Mutating a minibinder against a mycobacterial DUF4232 protein

The target was a DUF4232 domain-containing protein from Mycobacteriaceae, possibly a single domain of it, and the binder was a 75-residue helical minibinder.

Target sequence: MKRLTVLAAVATAFAATVGMPATAQANSAPPCQTGQVVAQYGLEQSASGHREVVLKFVLAPSDQPCTLTGYPGVDTGDGGPLLHAERTLSGFQGGLRTDELPTVTVAADQPQYAVVEGVAVDRNDYNRLCPTYTQLLVTAPDTTETFTVPVGIDTCELQVHPMGSEW

Starting binder: QDKFYEEYEKEYEKLKKKPKKKQEKLREKYSGSDNFEEFKKELKKIVKEFFRADNKLLQKYISKNPDFLYFINSR

Co-folded model of the target and the binder:
Amino acid sequence: MKRLTVLAAVATAFAATVGMPATAQANSAPPCQTGQVVAQYGLEQSASGHREVVLKFVLAPSDQPCTLTGYPGVDTGDGGPLLHAERTLSGFQGGLRTDELPTVTVAADQPQYAVVEGVAVDRNDYNRLCPTYTQLLVTAPDTTETFTVPVGIDTCELQVHPMGSEW
Amino acid sequence: QDKFYEEYEKEYEKLKKKPKKKQEKLREKYSGSDNFEEFKKELKKIVKEFFRADNKLLQKYISKNPDFLYFINSR
């Protein structure tokens, strides 16, 4: 009696249909796209002539976690002449000490932050008061939606630190 | 809708009291000091506690009404 061949065919058909390894997506989130994050007021501080605004980036409700890399776009709103925040790795609060800009993950329980700095002194006229702005116009890295963030800041200059900056 | 936002604002103002007192005491402690790095380390601890509590409060209100997140920014 032949005992051999029939059993081997059953074992092979079953393992081949598990299609996609989920491992490629397991531990990294895709970059945040327009509509996935909302920029908000986080905190403001001042000391002498220095001004600091911490911006908070919150995941849109029911969205999947996503990553932010580099600098948000920050402009002044109402209150004076338009200032475009200059990108910086340094400032009076200190900056990032890294060769690469950080990548941070935004999740429902994990907002992310960026620091905006100002100086309430006109370097060309120390007796002049700087304008008081009542808004910052904020765009998350690599997105196109601009948020109006209500915050008071009296400043003649504007700088922005990258995502995950120290404050 | 107006009552919902007023409740949030009330809780938010309460949330700010303790961190604000801590910051004031910290500035007094380091008044006239040149130890700026230690001041910054202690300030970061206070700010981290505030942001944790702030996000917890925000998520509470977003869970009740997802549109809340967009409304507080437009004010």

The site lay largely on the target's strands, with hydrophobic V38, L43, V54, V58 and Y113 set among polar Q40, E52 and K56, and P61 and W167 in loops. The binder initially met it mainly through its second and third helices. All structures and outcomes here were computed, not measured. Mutations always refer to the binder, and each variant was built on, and compared with, the best so far, called the working design.

With K44->R/V47->K engineered into helix 2, the target was predicted to find the binder a tighter partner. R44 kept the salt bridge to the target's E166 and the contact with W167, though it approached the like-charged R97. K47 lay against the target's L43 and W167, as valine had, and added a salt bridge to E52. Lysine's greasy stem and charged tip probably suited this mixed surface. Both mutations were kept.

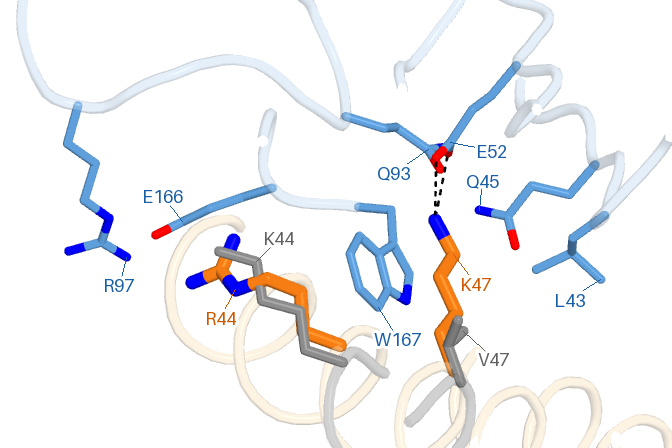
V47->K and K44->R near the target's L43, E52, E166 and W167, with old side chains gray, new ones orange and target residues blue. Dashes in these pictures mark polar contacts in a single prediction; only those that persist from model to model count as bonds in the text.

In silico, K40->R/K47->D/F50->L/L69->M sharply lowered affinity and was discarded. The binder could not be placed reliably, so only its old contacts offered clues. Aspartate at 47 would face the target's acidic E52, a plausible repulsion. However, K40 had grazed the target's F92, F50 had covered L43, and L69 in helix 3 had rested on V38, Q40, V58 and P61, leaving several suspects.

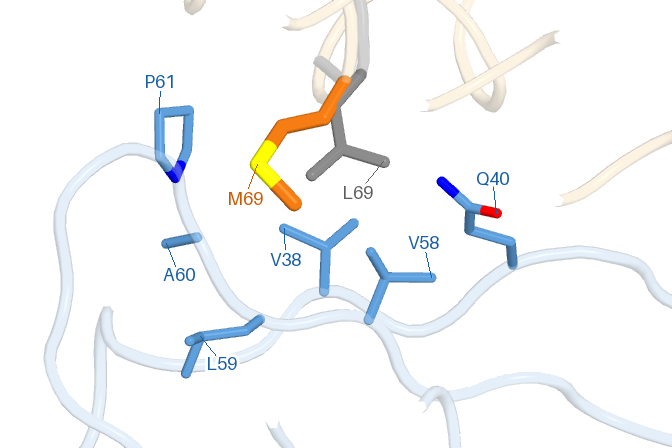
L69->M beside the target's V38, Q40, V58 and P61.

The computed binding call for Q23->L/N73->A was a loss. Q23 in helix 1 had hydrogen-bonded to the target's Q45, and N73 in the terminal loop to the backbone of A39. Neither new side chain could make such bonds, but with the pose uncertain, the cause stayed open. The pair was dropped.

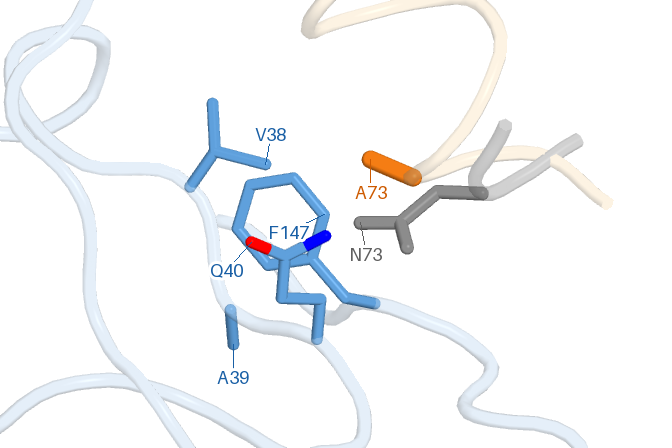
N73->A near the target's V38, A39 and Q40.

Per the model, binding after L69->M/N73->G moved far downward, and the working design stood. No dependable pose emerged. Flexible methionine may have fitted the target's V38, V58 and P61 less well than leucine, while glycine removed the side chain beside Q40 and could have loosened the binder's tail.

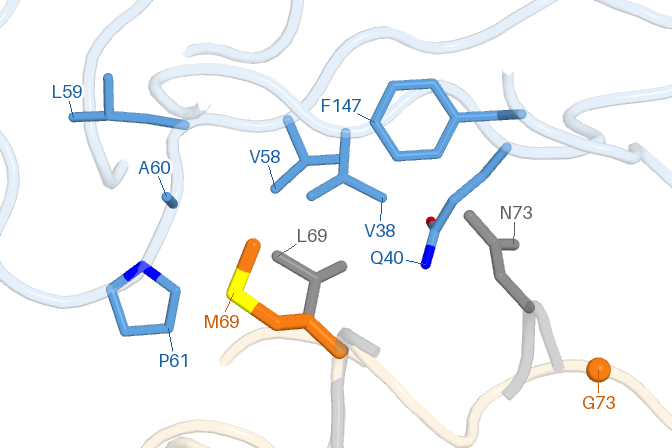
L69->M and N73->G, laid onto the earlier pose, by the target's V38, Q40, V58 and P61.

Q23->L/F50->H/I62->A was flagged for a large predicted affinity loss and set aside. It altered the binder's contacts with the target's Q45, L43 and P61, respectively, all at once. The resulting complex was too uncertain to show which change mattered.

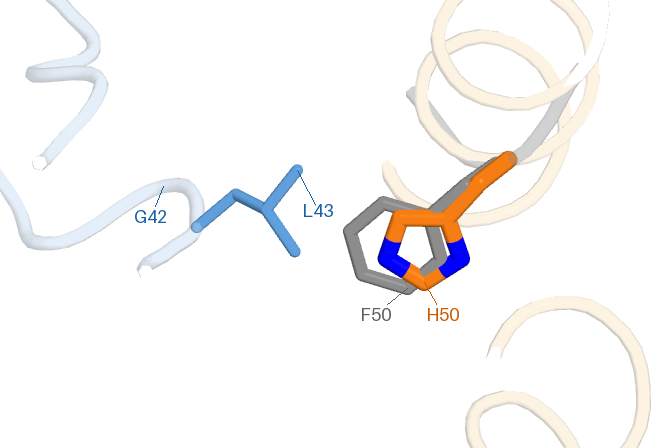
F50->H, laid onto the earlier pose, beside the target's G42 and L43.

With F51->S/L69->S, the target was expected to find the binder a much looser partner. F51 in helix 2 had nestled among the target's G42, L43, V54, Y113 and W167, while L69 covered the patch around V58. Small, polar serines presumably left both surfaces uncovered, although no trustworthy pose confirmed this. Neither was kept.

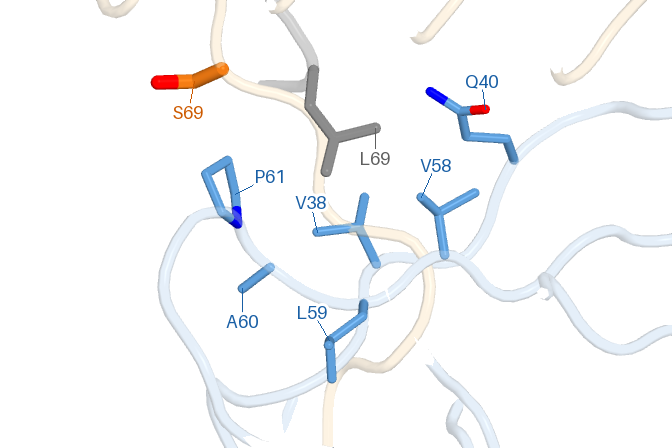
L69->S, laid onto the earlier pose, near the target's V38, V58 and P61.

In silico, F50->H/L58->Q raised affinity and became the working design. Histidine still lay against the target's L43, while Q58 in helix 2 gave up leucine's contact with V58 and just reached K56. Elsewhere, binder F39 and L43 gained contacts with the target's A47 and Q45, and R44 lost its salt bridge. The local contacts did not explain the gain, which may have reflected a shift in seating.

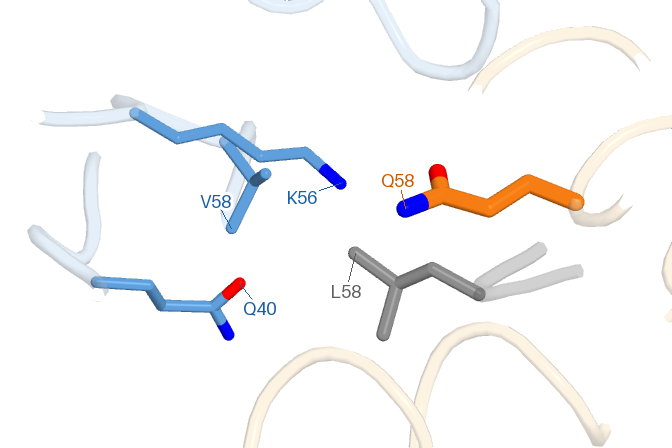
L58->Q among the target's Q40, K56 and V58.

The computed call for Q23->L/L43->N was a gain, and both were carried forward. L23 stayed against the target's Q45 but lost a hydrogen bond to the E44 backbone. Binder residue 43, in helix 2, traded its contacts with Q45 for a hydrogen bond to the target's Q93, suggesting that an amide suited this polar edge. Q23->L had appeared in two losing variants, so its effect evidently could not be read apart from its companions.

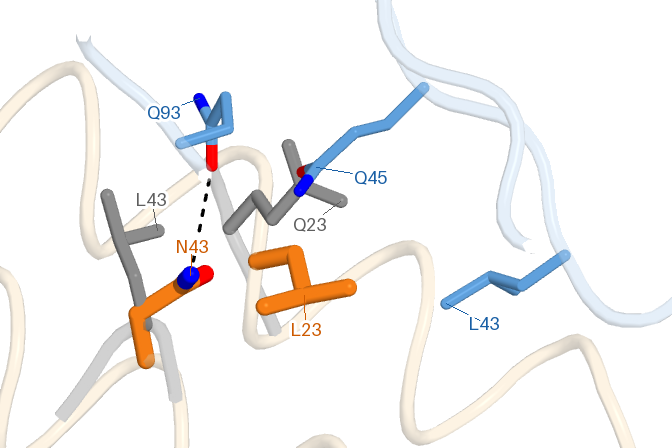
L43->N and Q23->L near the target's Q45 and Q93, with the old binder laid onto the new pose.

Per the model, binding after F51->Y/L69->Y fell steeply, and the variant was rejected without a reliable pose. Tyrosine would bring a hydroxyl toward the target's V54 and Y113 at one position, and a bulky ring against V38, V58 and P61 at the other. Together with the serine result, this suggested a need for closely fitting nonpolar side chains at one or both.

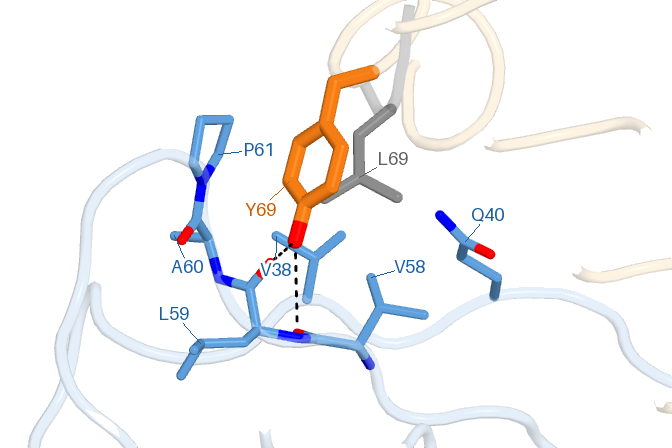
L69->Y beside the target's V38, V58 and P61.

F39->V/K47->M drew a flag for possible affinity loss in the prediction and was dropped. V39 in helix 2 lost phenylalanine's light touch on the target's Q93. M47 preserved the contacts with L43 and W167 but could not form the salt bridge to E52. Like the aspartate variant, this pointed to the value of a positive charge there, without isolating it.

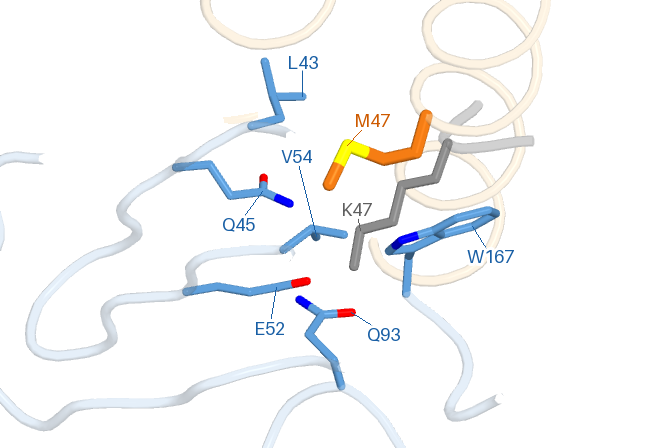
K47->M among the target's L43, E52 and W167.

With L23->Q/H50->M/R75->W built in, the target was predicted to find the binder a far looser partner. L23 had rested on the target's Q45, H50 had brushed G42 and L43, and the terminal R75 had skimmed P150. These modest contacts did not account for so large a fall, and the new pose was uncertain. The working design remained.

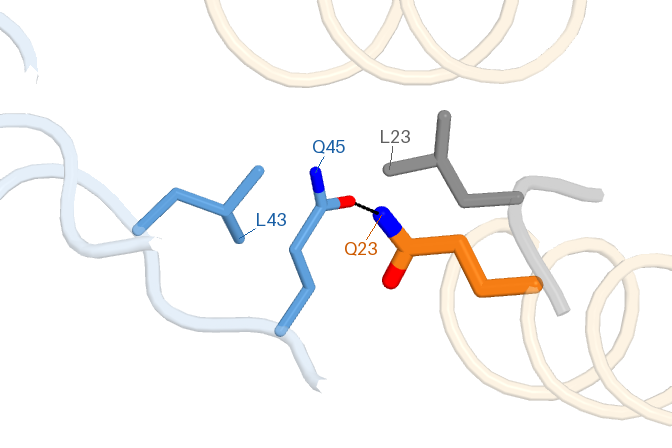
L23->Q near the target's L43 and Q45.

In silico, Q59->H/I72->Q lowered affinity and was not kept. H59 in helix 2 lost glutamine's hydrogen bond to the target's A108 backbone and found no lasting replacement. Q72 in the terminal loop exchanged isoleucine's contact with Q40 for a hydrogen bond to the Y41 backbone, and binder N73 shifted toward F147 and T148. New hydrogen bonds apparently did not make up for what was surrendered.

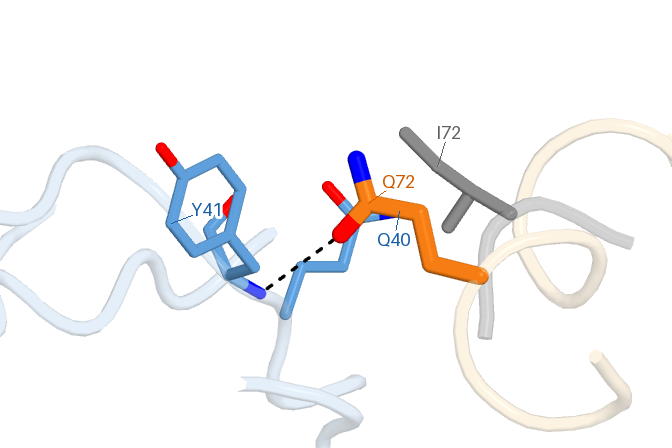
I72->Q beside the target's Q40 and Y41.

The modelled call for Y12->F/I72->F/N73->A was a gain, and all three were adopted. F12 in helix 1 stayed against the target's Y41 but lost tyrosine's bond to the G42 backbone, while binder K16 gained a hydrogen bond to Y41. F72 left Q40 and only grazed T148 and P150. A73 gave up the bond to A39, settled on the target's F147 and paired backbone to backbone with T148. A small side chain may have let the tail approach that strand, though N73->A had earlier been part of a loss.

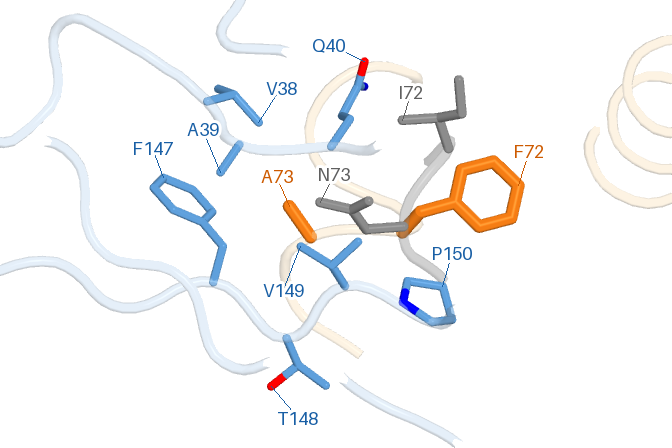
N73->A and I72->F near the target's Q40, F147, T148 and P150.

Per the model, binding after K16->E/P19->A/F39->Y/F72->Y moved upward, giving a new working design. E16 in helix 1 retained the hydrogen bond to the target's Y41 and lay against it, despite losing lysine's contact with L43 and salt bridge to E44. A19, Y39 and Y72 only brushed the target's L43, Q45 and Q40, respectively. Replacing proline may have steadied helix 1, and binder Q59 regained a bond to A108 that had lapsed, but no single cause stood out.

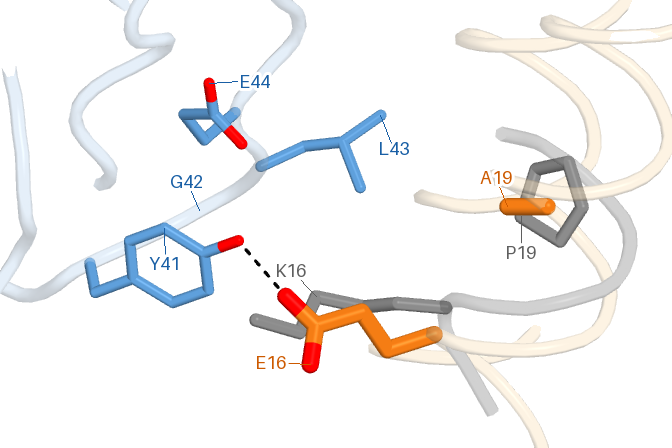
K16->E and P19->A near the target's Y41, L43 and E44.

I62->A/F68->I/Y72->F was flagged for a predicted affinity gain and carried forward. Binder positions 62 and 68, in helices 2 and 3, had no persistent target contact before or after. Without the hydroxyl, F72 rested on the target's Y41, while binder Y70 and A73 gained contact with F147 and L69 formed a backbone hydrogen bond to Q40. The binder's end seemed better seated, perhaps helped indirectly by the two smaller side chains.

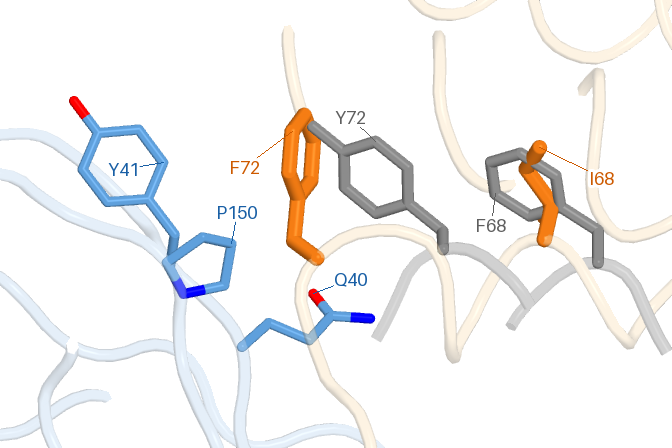
Y72->F and F68->I near the target's Q40 and Y41, with the old binder laid onto the new pose.

With R44->H/S74->G, the target was expected to find the binder an essentially unchanged partner, so the working design stayed. H44 still lay against the target's W167 and added a hydrogen bond to its backbone. G74 preserved serine's backbone pairing with T148, an interaction that needs no side chain.

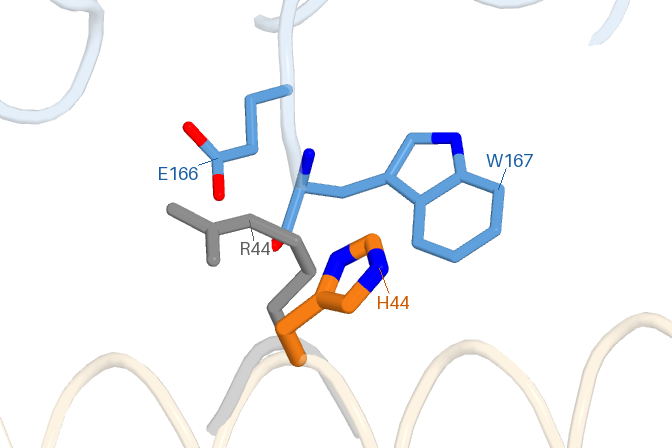
R44->H beside the target's E166 and W167.

The best design overall was therefore the one completed by I62->A/F68->I/Y72->F. It was predicted to bind far better than the start, with a confidently modelled interface.

Final binder: QDKFYEEYEKEFEKLEKKAKKKLEKLREKYSGSDNFEEYKKENRKIKKEHFRADNKLQQKYASKNPDILYFFASR

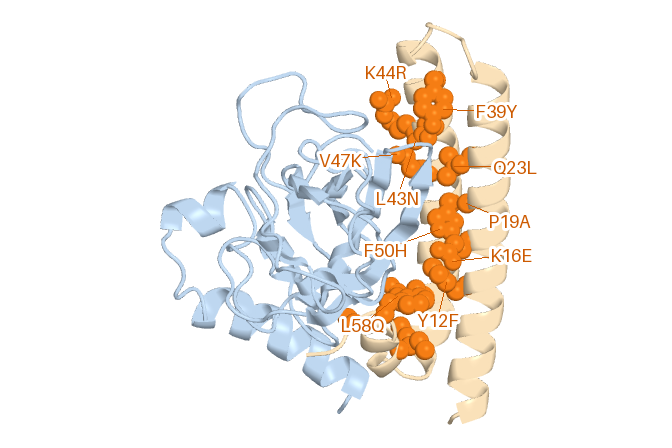
The final complex, with the target pale blue, the binder pale orange and side chains that differ from the start as orange spheres.

The predictions favored two hydrophobic anchors on the binder: F51 among the target's L43, V54, Y113 and W167, and L69 against V58 and P61. Every variant that replaced either fared much worse, although always with accompanying mutations. Beside F51, they favored lysine at 47, spanning the target's L43 and W167 to reach E52.

Around these anchors, the favored binder had polar side chains: N43 bonded to the target's Q45, D54 to K56, Q58 to Q40 and K56, and Q59 to the A108 backbone. It surrounded the target's Y41 with F12, E16 and F72, and met F147 with Y70 and a small A73, while the backbone at 74 paired with T148. Positions 44 and 74 appeared tolerant. The predictions argued for avoiding serine or tyrosine at the anchors, methionine at 69, and an acidic or neutral residue at 47, with the caution that several mutations appeared in both winning and losing combinations.